The target is a polymerase beta nucleotidyltransferase domain-containing protein from Halarsenatibacter silvermanii. Its binding site is a helical surface mixing aromatic and polar side chains, beside a short strand.

Target sequence: MKNVIPRDHQDQVDKAVEILKEAGCDEIYVYGSILDKDKESSDIDLAVKGCPPDKFFKVYSELMFALDYPVDLIDLDRDKDFAEYLMSKGKLLNVS

Starting nanobody: QVQLVESGGGLVQPGRSLRLSCAASGYISSIYITAWYRQAPGKQRELVASIIDDGDTMYADSVKGRFTISRDNGKNTVYLQMNSLKPEDTAVYYCNVRSRHYWGQGTQVTVSS

Backbone model:
């Protein structure tokens, strides 16, 4: 399957993945309007599994400084109802 | 519902200081990240400083050593101490909780001779 992430966002996603892996997160996903080719998006919505709990908010703040776009980060281990919703809709792209 | 109110902006000469306040009204049970952003006319909003629940702080390179973010224990208020102000610091300053979810109305800071 071809990558649906816009080219000018791909570098930002790659940077986010590096930061999240360094913090110890196991699985990293993109979701939201960035995956919808029919919508404009300037936001980068990310979701993770396996992040050390004491690192989650620190790495979230690091992403806020490192990325050029607004970022939202969801911990799928803590927000299980939202995780189930996203997985059931097939609107998660694994970028790990 | 949460409202954030920024205050403390004004017109100052270069080299002077200002202290901005961000006060939350309403109920906020889980504020883990608070940040200050600024937006100059015709520019994108940029992140200036952040503080997380354990007190750890981060700063944009352009303000390191001049700005200090802090939190008032028990008052649900976050501050931005801005020293050695430059004309480049002129902007509307916004406080934000959890990145995109809760924003204030902004307070204008103008640094001009």
């Amino acid at each position: 399957m071809k990558n649906v992430i816009p080219r000018d966002h791909q570098d930002q996603v790659d940077k986010a993945v590096e930061i999240l892996k360094e913090a110890g997160c196991d699985e990293i996903y993109v979701y939201g309007s960035i995956l919808d080719k029919d919508k404009e998006s300037s936001d980068i919505d990310l979701a993770v599994k396996g992040c050390p709990p004491d690192k989650f908010f620190k790495v979230y703040s690091e992403l806020m400084f490192a990325l050029d776009y607004p970022v939202d980060l969801i911990d799928l281990d803590r927000d299980k109802d939202f995780a189930e919703y996203l997985m059931s809709k097939g609107k998660l792209l694994n970028v790990s | 519902q949460v409202q954030l109110v920024e205050s403390g902006g004004g017109l100052v000469q270069p080299g002077r200081s200002l202290r901005l306040s961000c006060a939350a009204s309403g109920y906020i049970s889980s504020i883990y990240i608070t940040a200050w952003y600024r937006q100059a006319p015709g520019k994108q909003r940029e992140l200036v400083a952040s503080i997380i629940d354990d007190g750890d702080t981060m700063y944009a390179d352009s303000v390191k050593g001049r700005f200090t973010i802090s939190r008032d224990n028990g008052k649900n208020t976050v501050y931005l101490q801005m020293n050695s102000l430059k004309p480049e610091d002129t902007a509307v300053y916004y406080c934000n909780v959890r990145s995109r979810h809760y924003w204030g109305q902004g307070t204008q800071v103008t640094v001009s001779s």

Numbering runs sequentially along each chain, not by an antibody scheme. All structures and binding changes here are computational predictions, not observations. Each mutant is built from and compared with the reference, the best design so far.

## Mutant 1

Serine 50 to leucine, tyrosine 59 to lysine and arginine 100 to histidine together rank worse. In the reference, binder Ser50 hydrogen-bonds to target Ser61 and rests against Phe65, while the other two only graze the target. Leucine cannot make that bond, a possible cause, but the mutant's placement is uncertain.

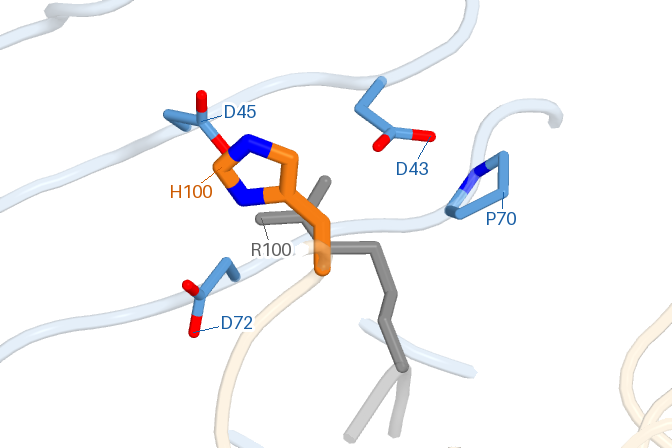
Arginine 100 (old, gray) to histidine (new, orange), with target Asp43, Asp45, Pro70 and Asp72 in blue. These views use one predicted model apiece and draw its polar contacts as dashes; only those that persist from model to model count as bonds in the text.

## Mutant 2

Isoleucine 33 to leucine brings a large predicted gain. This CDR1 residue keeps target Tyr60 and Met64 and trades Phe57 for Ser61. Meanwhile, binder Arg98 replaces Ser99 against target Tyr60. Leucine is equally hydrophobic but branches farther from the backbone, which may suit the helix better. This becomes the reference.

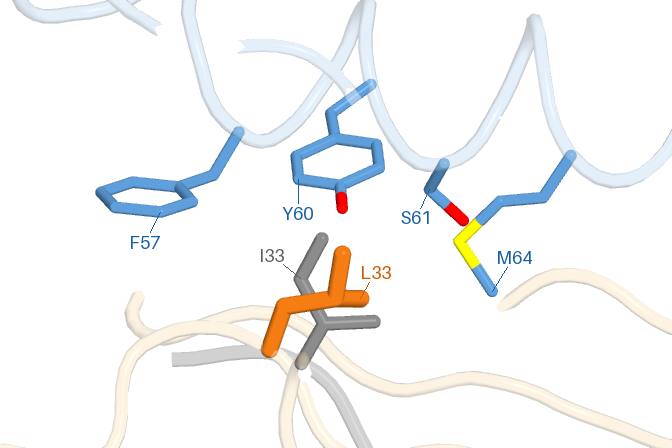
Isoleucine 33 to leucine, with target Phe57, Tyr60, Ser61 and Met64.

## Mutant 3

With leucine 33 to methionine, methionine 58 to tyrosine and arginine 100 to histidine, the modelled interaction gets much weaker. No reliable pose emerges. Binder Leu33 and Met58 both lie against the helix, the latter across target Ser61, Glu62 and Phe65, so reshaping them may spoil the fit.

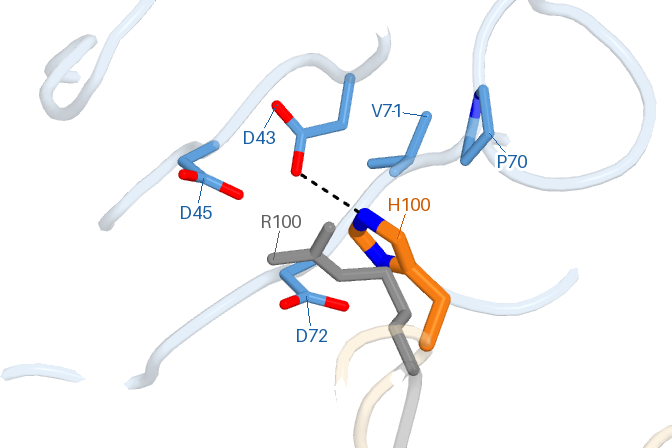
Arginine 100 to histidine, with target Asp43, Asp45, Pro70, Val71 and Asp72.

## Mutant 4

Tyrosine 32 to isoleucine, aspartate 56 to asparagine and methionine 58 to glutamine rank far worse. Binder position 32 still meets target Phe57, but position 56 loses its salt bridge to target Lys58. Binder Gln58 hydrogen-bonds to target Ser61 and the Glu62 backbone, which may not repay the cost of burying a polar group.

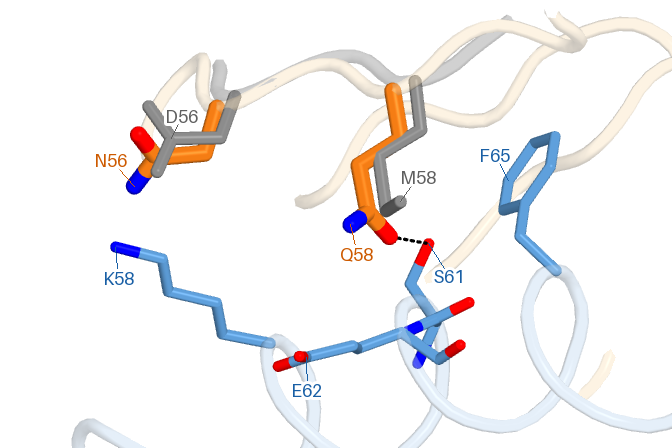
Methionine 58 to glutamine and aspartate 56 to asparagine, with target Lys58, Ser61, Glu62 and Phe65.

## Mutant 5

Tyrosine 32 to arginine, serine 50 to aspartate and arginine 100 to phenylalanine produce a large predicted loss. The mutant cannot be placed confidently. Aspartate would put a charge where binder Ser50 meets target Phe65, plausibly a poor match.

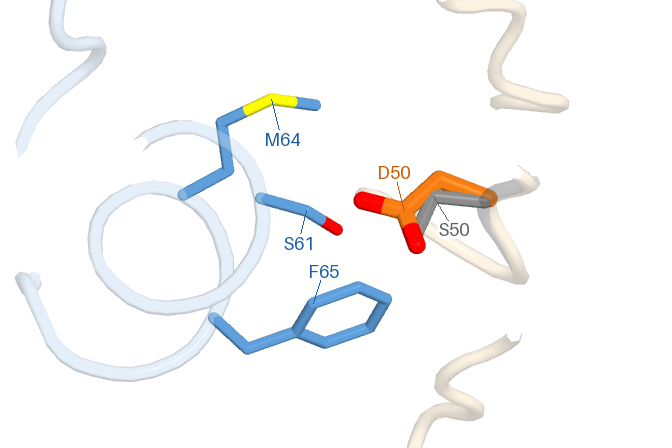
Serine 50 to aspartate, overlaid on the reference pose, with target Ser61, Met64 and Phe65.

## Mutant 6

Threonine 34 to serine is predicted to be harmful. Neither side chain touches the target consistently, yet binder Arg98 loses contact with target Tyr60. The effect is presumably indirect, perhaps because threonine's methyl group helps support CDR1.

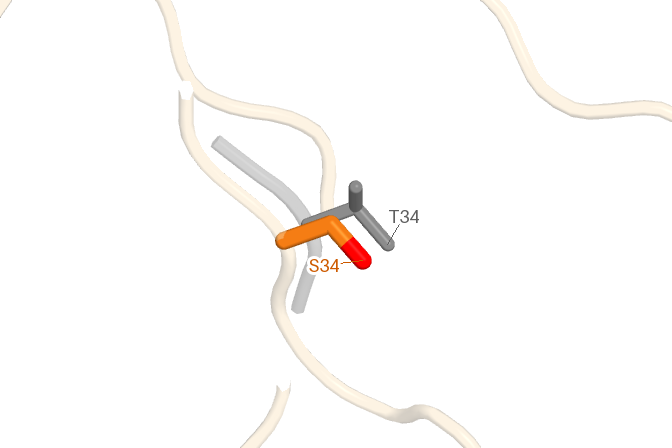
Threonine 34 to serine, with no target residue near enough to draw.

## Mutant 7

Arginine 98 to asparagine ranks about the same, and the reference stays. This CDR3 position moves from target Tyr60 to Phe57, while binder Leu33 loses target Met64 and binder Ile52 loses target Phe57. These contacts can apparently rearrange at little net cost.

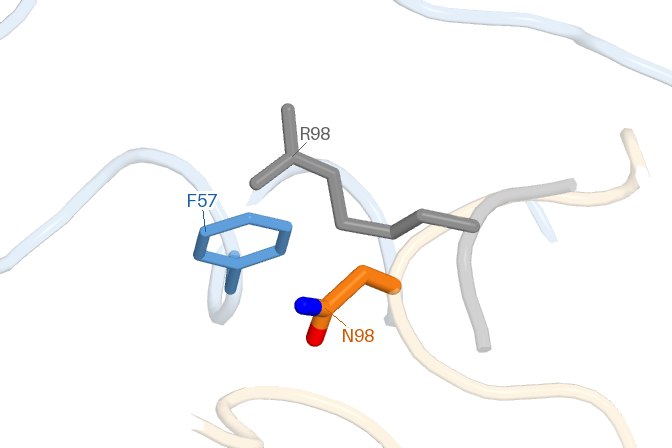
Arginine 98 to asparagine, with the old binder overlaid on the new pose beside target Phe57.

## Mutant 8

Tyrosine 32 to serine is predicted to be harmless, but brings no gain and is not kept. Serine still contacts target Phe57, suggesting that the binder does not need an aromatic ring here.

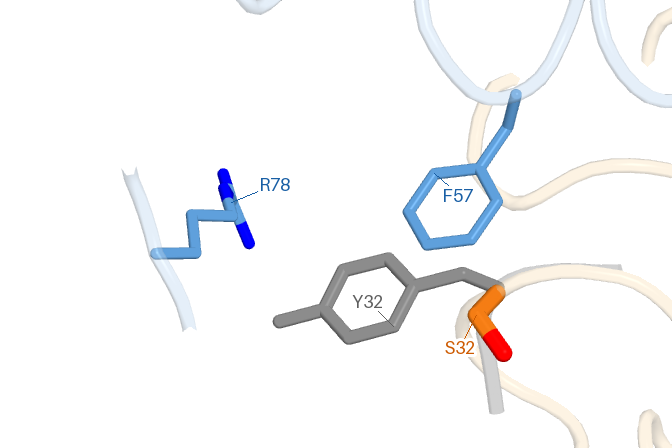
Tyrosine 32 to serine, with target Phe57 and Arg78.

## Mutant 9

A mutant combining tyrosine 32 to histidine, serine 50 to glycine and methionine 58 to leucine is predicted to bind far more weakly. Its pose is uncertain. Glycine removes the hydroxyl that bonds to target Ser61, and branched leucine may follow the helix less well than flexible methionine.

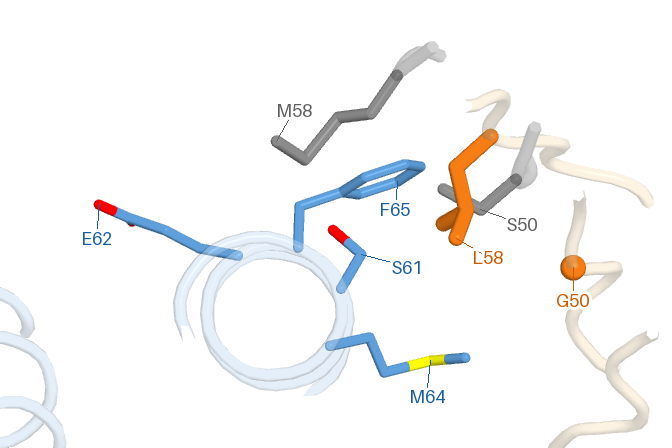
Methionine 58 to leucine and serine 50 to glycine, with target Ser61, Glu62, Met64 and Phe65.

## Mutant 10

Tyrosine 32 to valine, serine 50 to tyrosine and methionine 58 to tyrosine rank far worse. Binder positions 50 and 58 share target Ser61 and Phe65 in the reference, so two added rings could crowd that patch, although there is no dependable pose to confirm it.

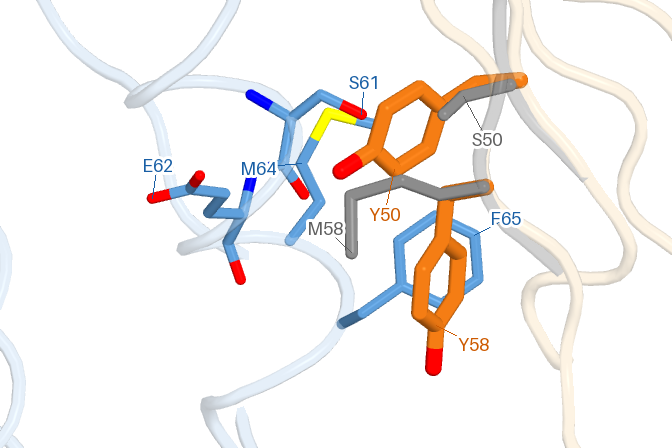
Serine 50 and methionine 58 to tyrosine, overlaid on the reference pose, with target Ser61, Glu62, Met64 and Phe65.

## Mutant 11

Alanine 35 to isoleucine makes the modelled interaction much weaker. Alanine only brushes target Met64, whereas isoleucine presses against it and binder Leu33 loses that contact. Mutant 7 tolerates the same loss, so crowding by the larger side chain seems the likelier cause.

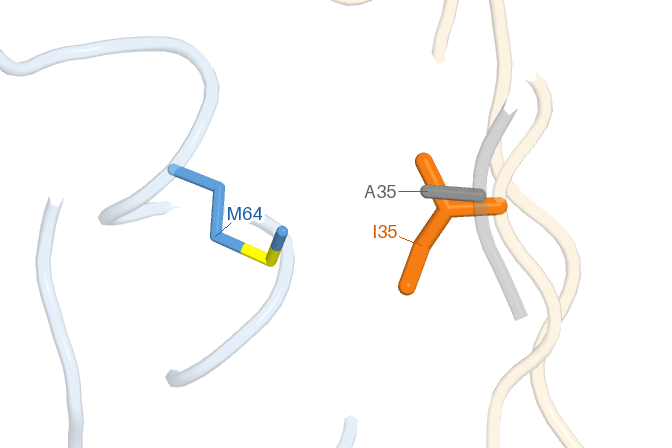
Alanine 35 to isoleucine, with target Met64.

## Mutant 12

Leucine 33 to isoleucine, isoleucine 52 to aspartate and arginine 98 to tyrosine are together predicted to be very harmful. The new contacts are uncertain. However, the first substitution undoes an earlier predicted gain, and the second puts a charge where a hydrophobic side chain meets target Phe57 and Lys58. Either could contribute.

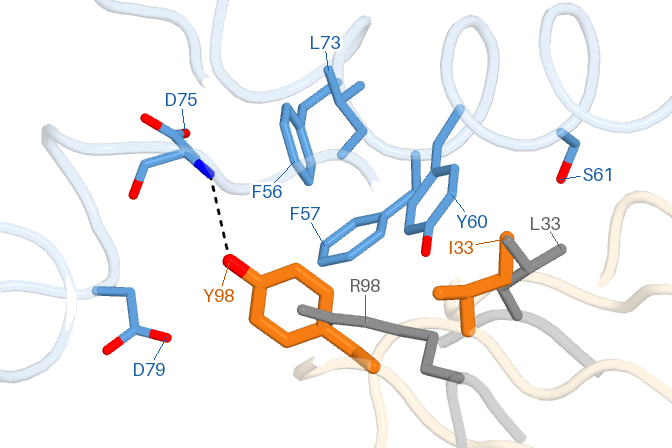
Arginine 98 to tyrosine and leucine 33 to isoleucine, with target residues including Phe56, Phe57, Tyr60 and Leu73.

## Mutant 13

Leucine 33 to alanine, serine 50 to threonine and tyrosine 59 to phenylalanine give a large predicted loss, with no trustworthy pose. Alanine is probably too short to replace leucine against target Tyr60, and threonine's extra methyl may fit poorly beside target Ser61.

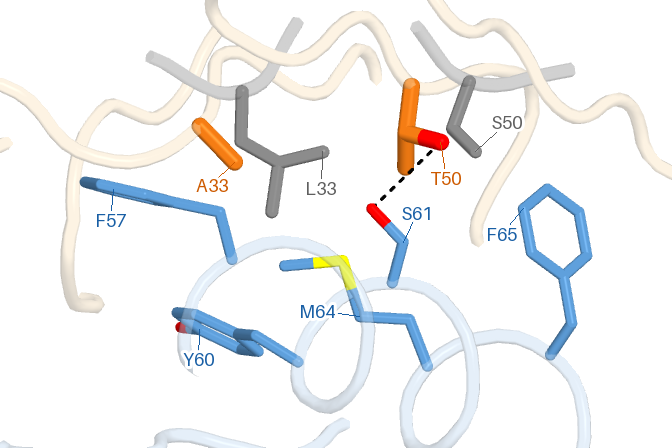
Leucine 33 to alanine and serine 50 to threonine, with target Phe57, Tyr60, Ser61, Met64 and Phe65.

## Mutant 14

Methionine 58 to threonine alone ranks far worse. Though the pose is unresolved, short, branched threonine probably cannot span target Ser61, Glu62 and Phe65. Glutamine, leucine and tyrosine here also accompany large predicted losses, consistent with a need for a long, flexible, nonpolar chain.

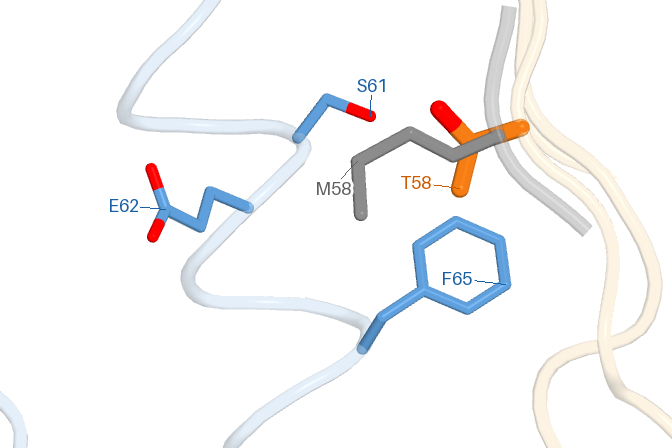
Methionine 58 to threonine, with target Ser61, Glu62 and Phe65.

## Mutant 15

With tyrosine 32 to lysine, isoleucine 52 to valine and serine 99 to glycine, the nanobody is predicted to bind more tightly. Binder Lys32 and Val52 both retain target Phe57, and binder Gly99 grazes target Tyr60. Contact is lost between binder position 52 and target Lys58, and between binder Leu33 and target Met64. These contacts do not explain the improvement. All three substitutions enter the reference.

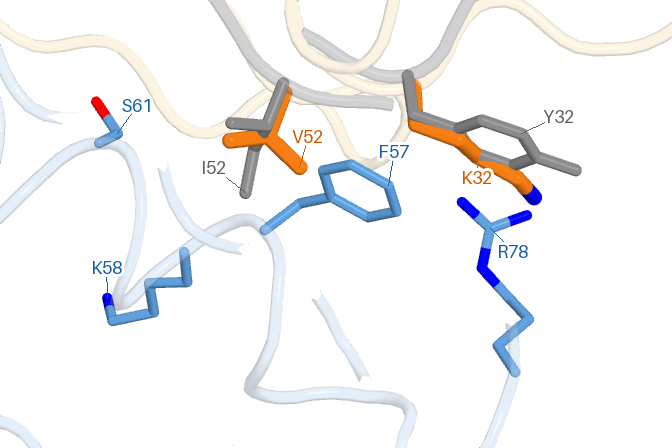
Isoleucine 52 to valine and tyrosine 32 to lysine, with target Phe57, Lys58, Ser61 and Arg78.

## Mutant 16

Lysine 32 to tyrosine, aspartate 56 to asparagine and arginine 98 to tyrosine strengthen the modelled interaction, and all are kept. In the reference, binder Arg98 contacts target Tyr60 and Met64, hydrogen-bonds to the Val71 backbone and forms a salt bridge with Asp72. Tyrosine instead nestles among target Phe56, Phe57 and Tyr60 and hydrogen-bonds to the Leu73 backbone.

Binder Tyr32 keeps target Phe57, binder Asn56 touches target Lys58 without a salt bridge, and binder Leu33 loses target Ser61. Aromatic packing may outweigh the lost charge pairs, but no substitution is tested alone. Asn56 and Tyr98 also occur in mutants 4 and 12 respectively, so a combination's predicted loss need not condemn each member.

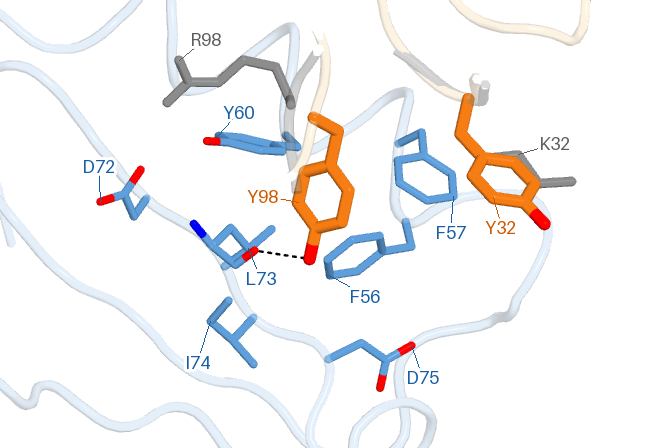
Arginine 98 and lysine 32 to tyrosine, with target residues including Phe56, Phe57, Tyr60, Asp72 and Leu73.

## The resulting design

Mutant 16 is the overall best, ranking far better than the start, with a confidently predicted interface. Its new residues are Leu33, Val52, Asn56, Tyr98 and Gly99.

Final nanobody: QVQLVESGGGLVQPGRSLRLSCAASGYISSIYLTAWYRQAPGKQRELVASIVDDGNTMYADSVKGRFTISRDNGKNTVYLQMNSLKPEDTAVYYCNVYGRHYWGQGTQVTVSS

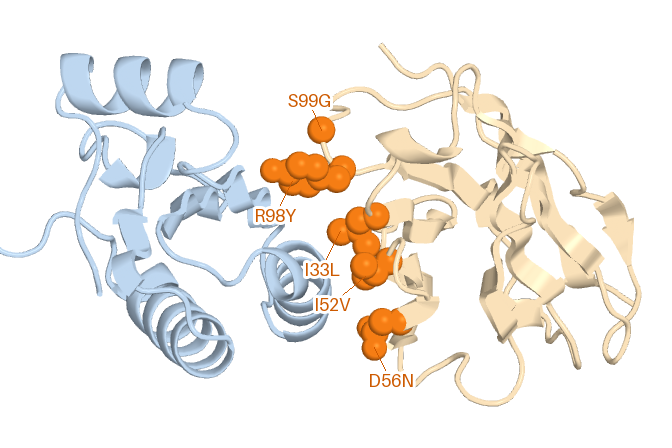
The final complex, with the target pale blue, the binder pale orange and side chains that differ from the start as orange spheres.

The predictions favor a binder that covers the target helix with closely fitting, mostly nonpolar side chains. The clearest evidence supports leucine at binder position 33, against target Tyr60, and flexible methionine at 58, across target Ser61, Glu62 and Phe65. Framework Leu47, never varied, covers target Met64 and Phe65.

Combined substitutions suggest, less firmly, a small hydrogen-bonding serine at binder position 50, a hydrophobic residue at 52, and tyrosine at 98 to join the target's aromatic cluster. Position 32 tolerates varied side chains, and salt bridges appear dispensable. The predictions disfavor isoleucine's bulk at binder position 35, trimming Thr34, replacing Met58 and, more tentatively, placing a charge at 50 or 52.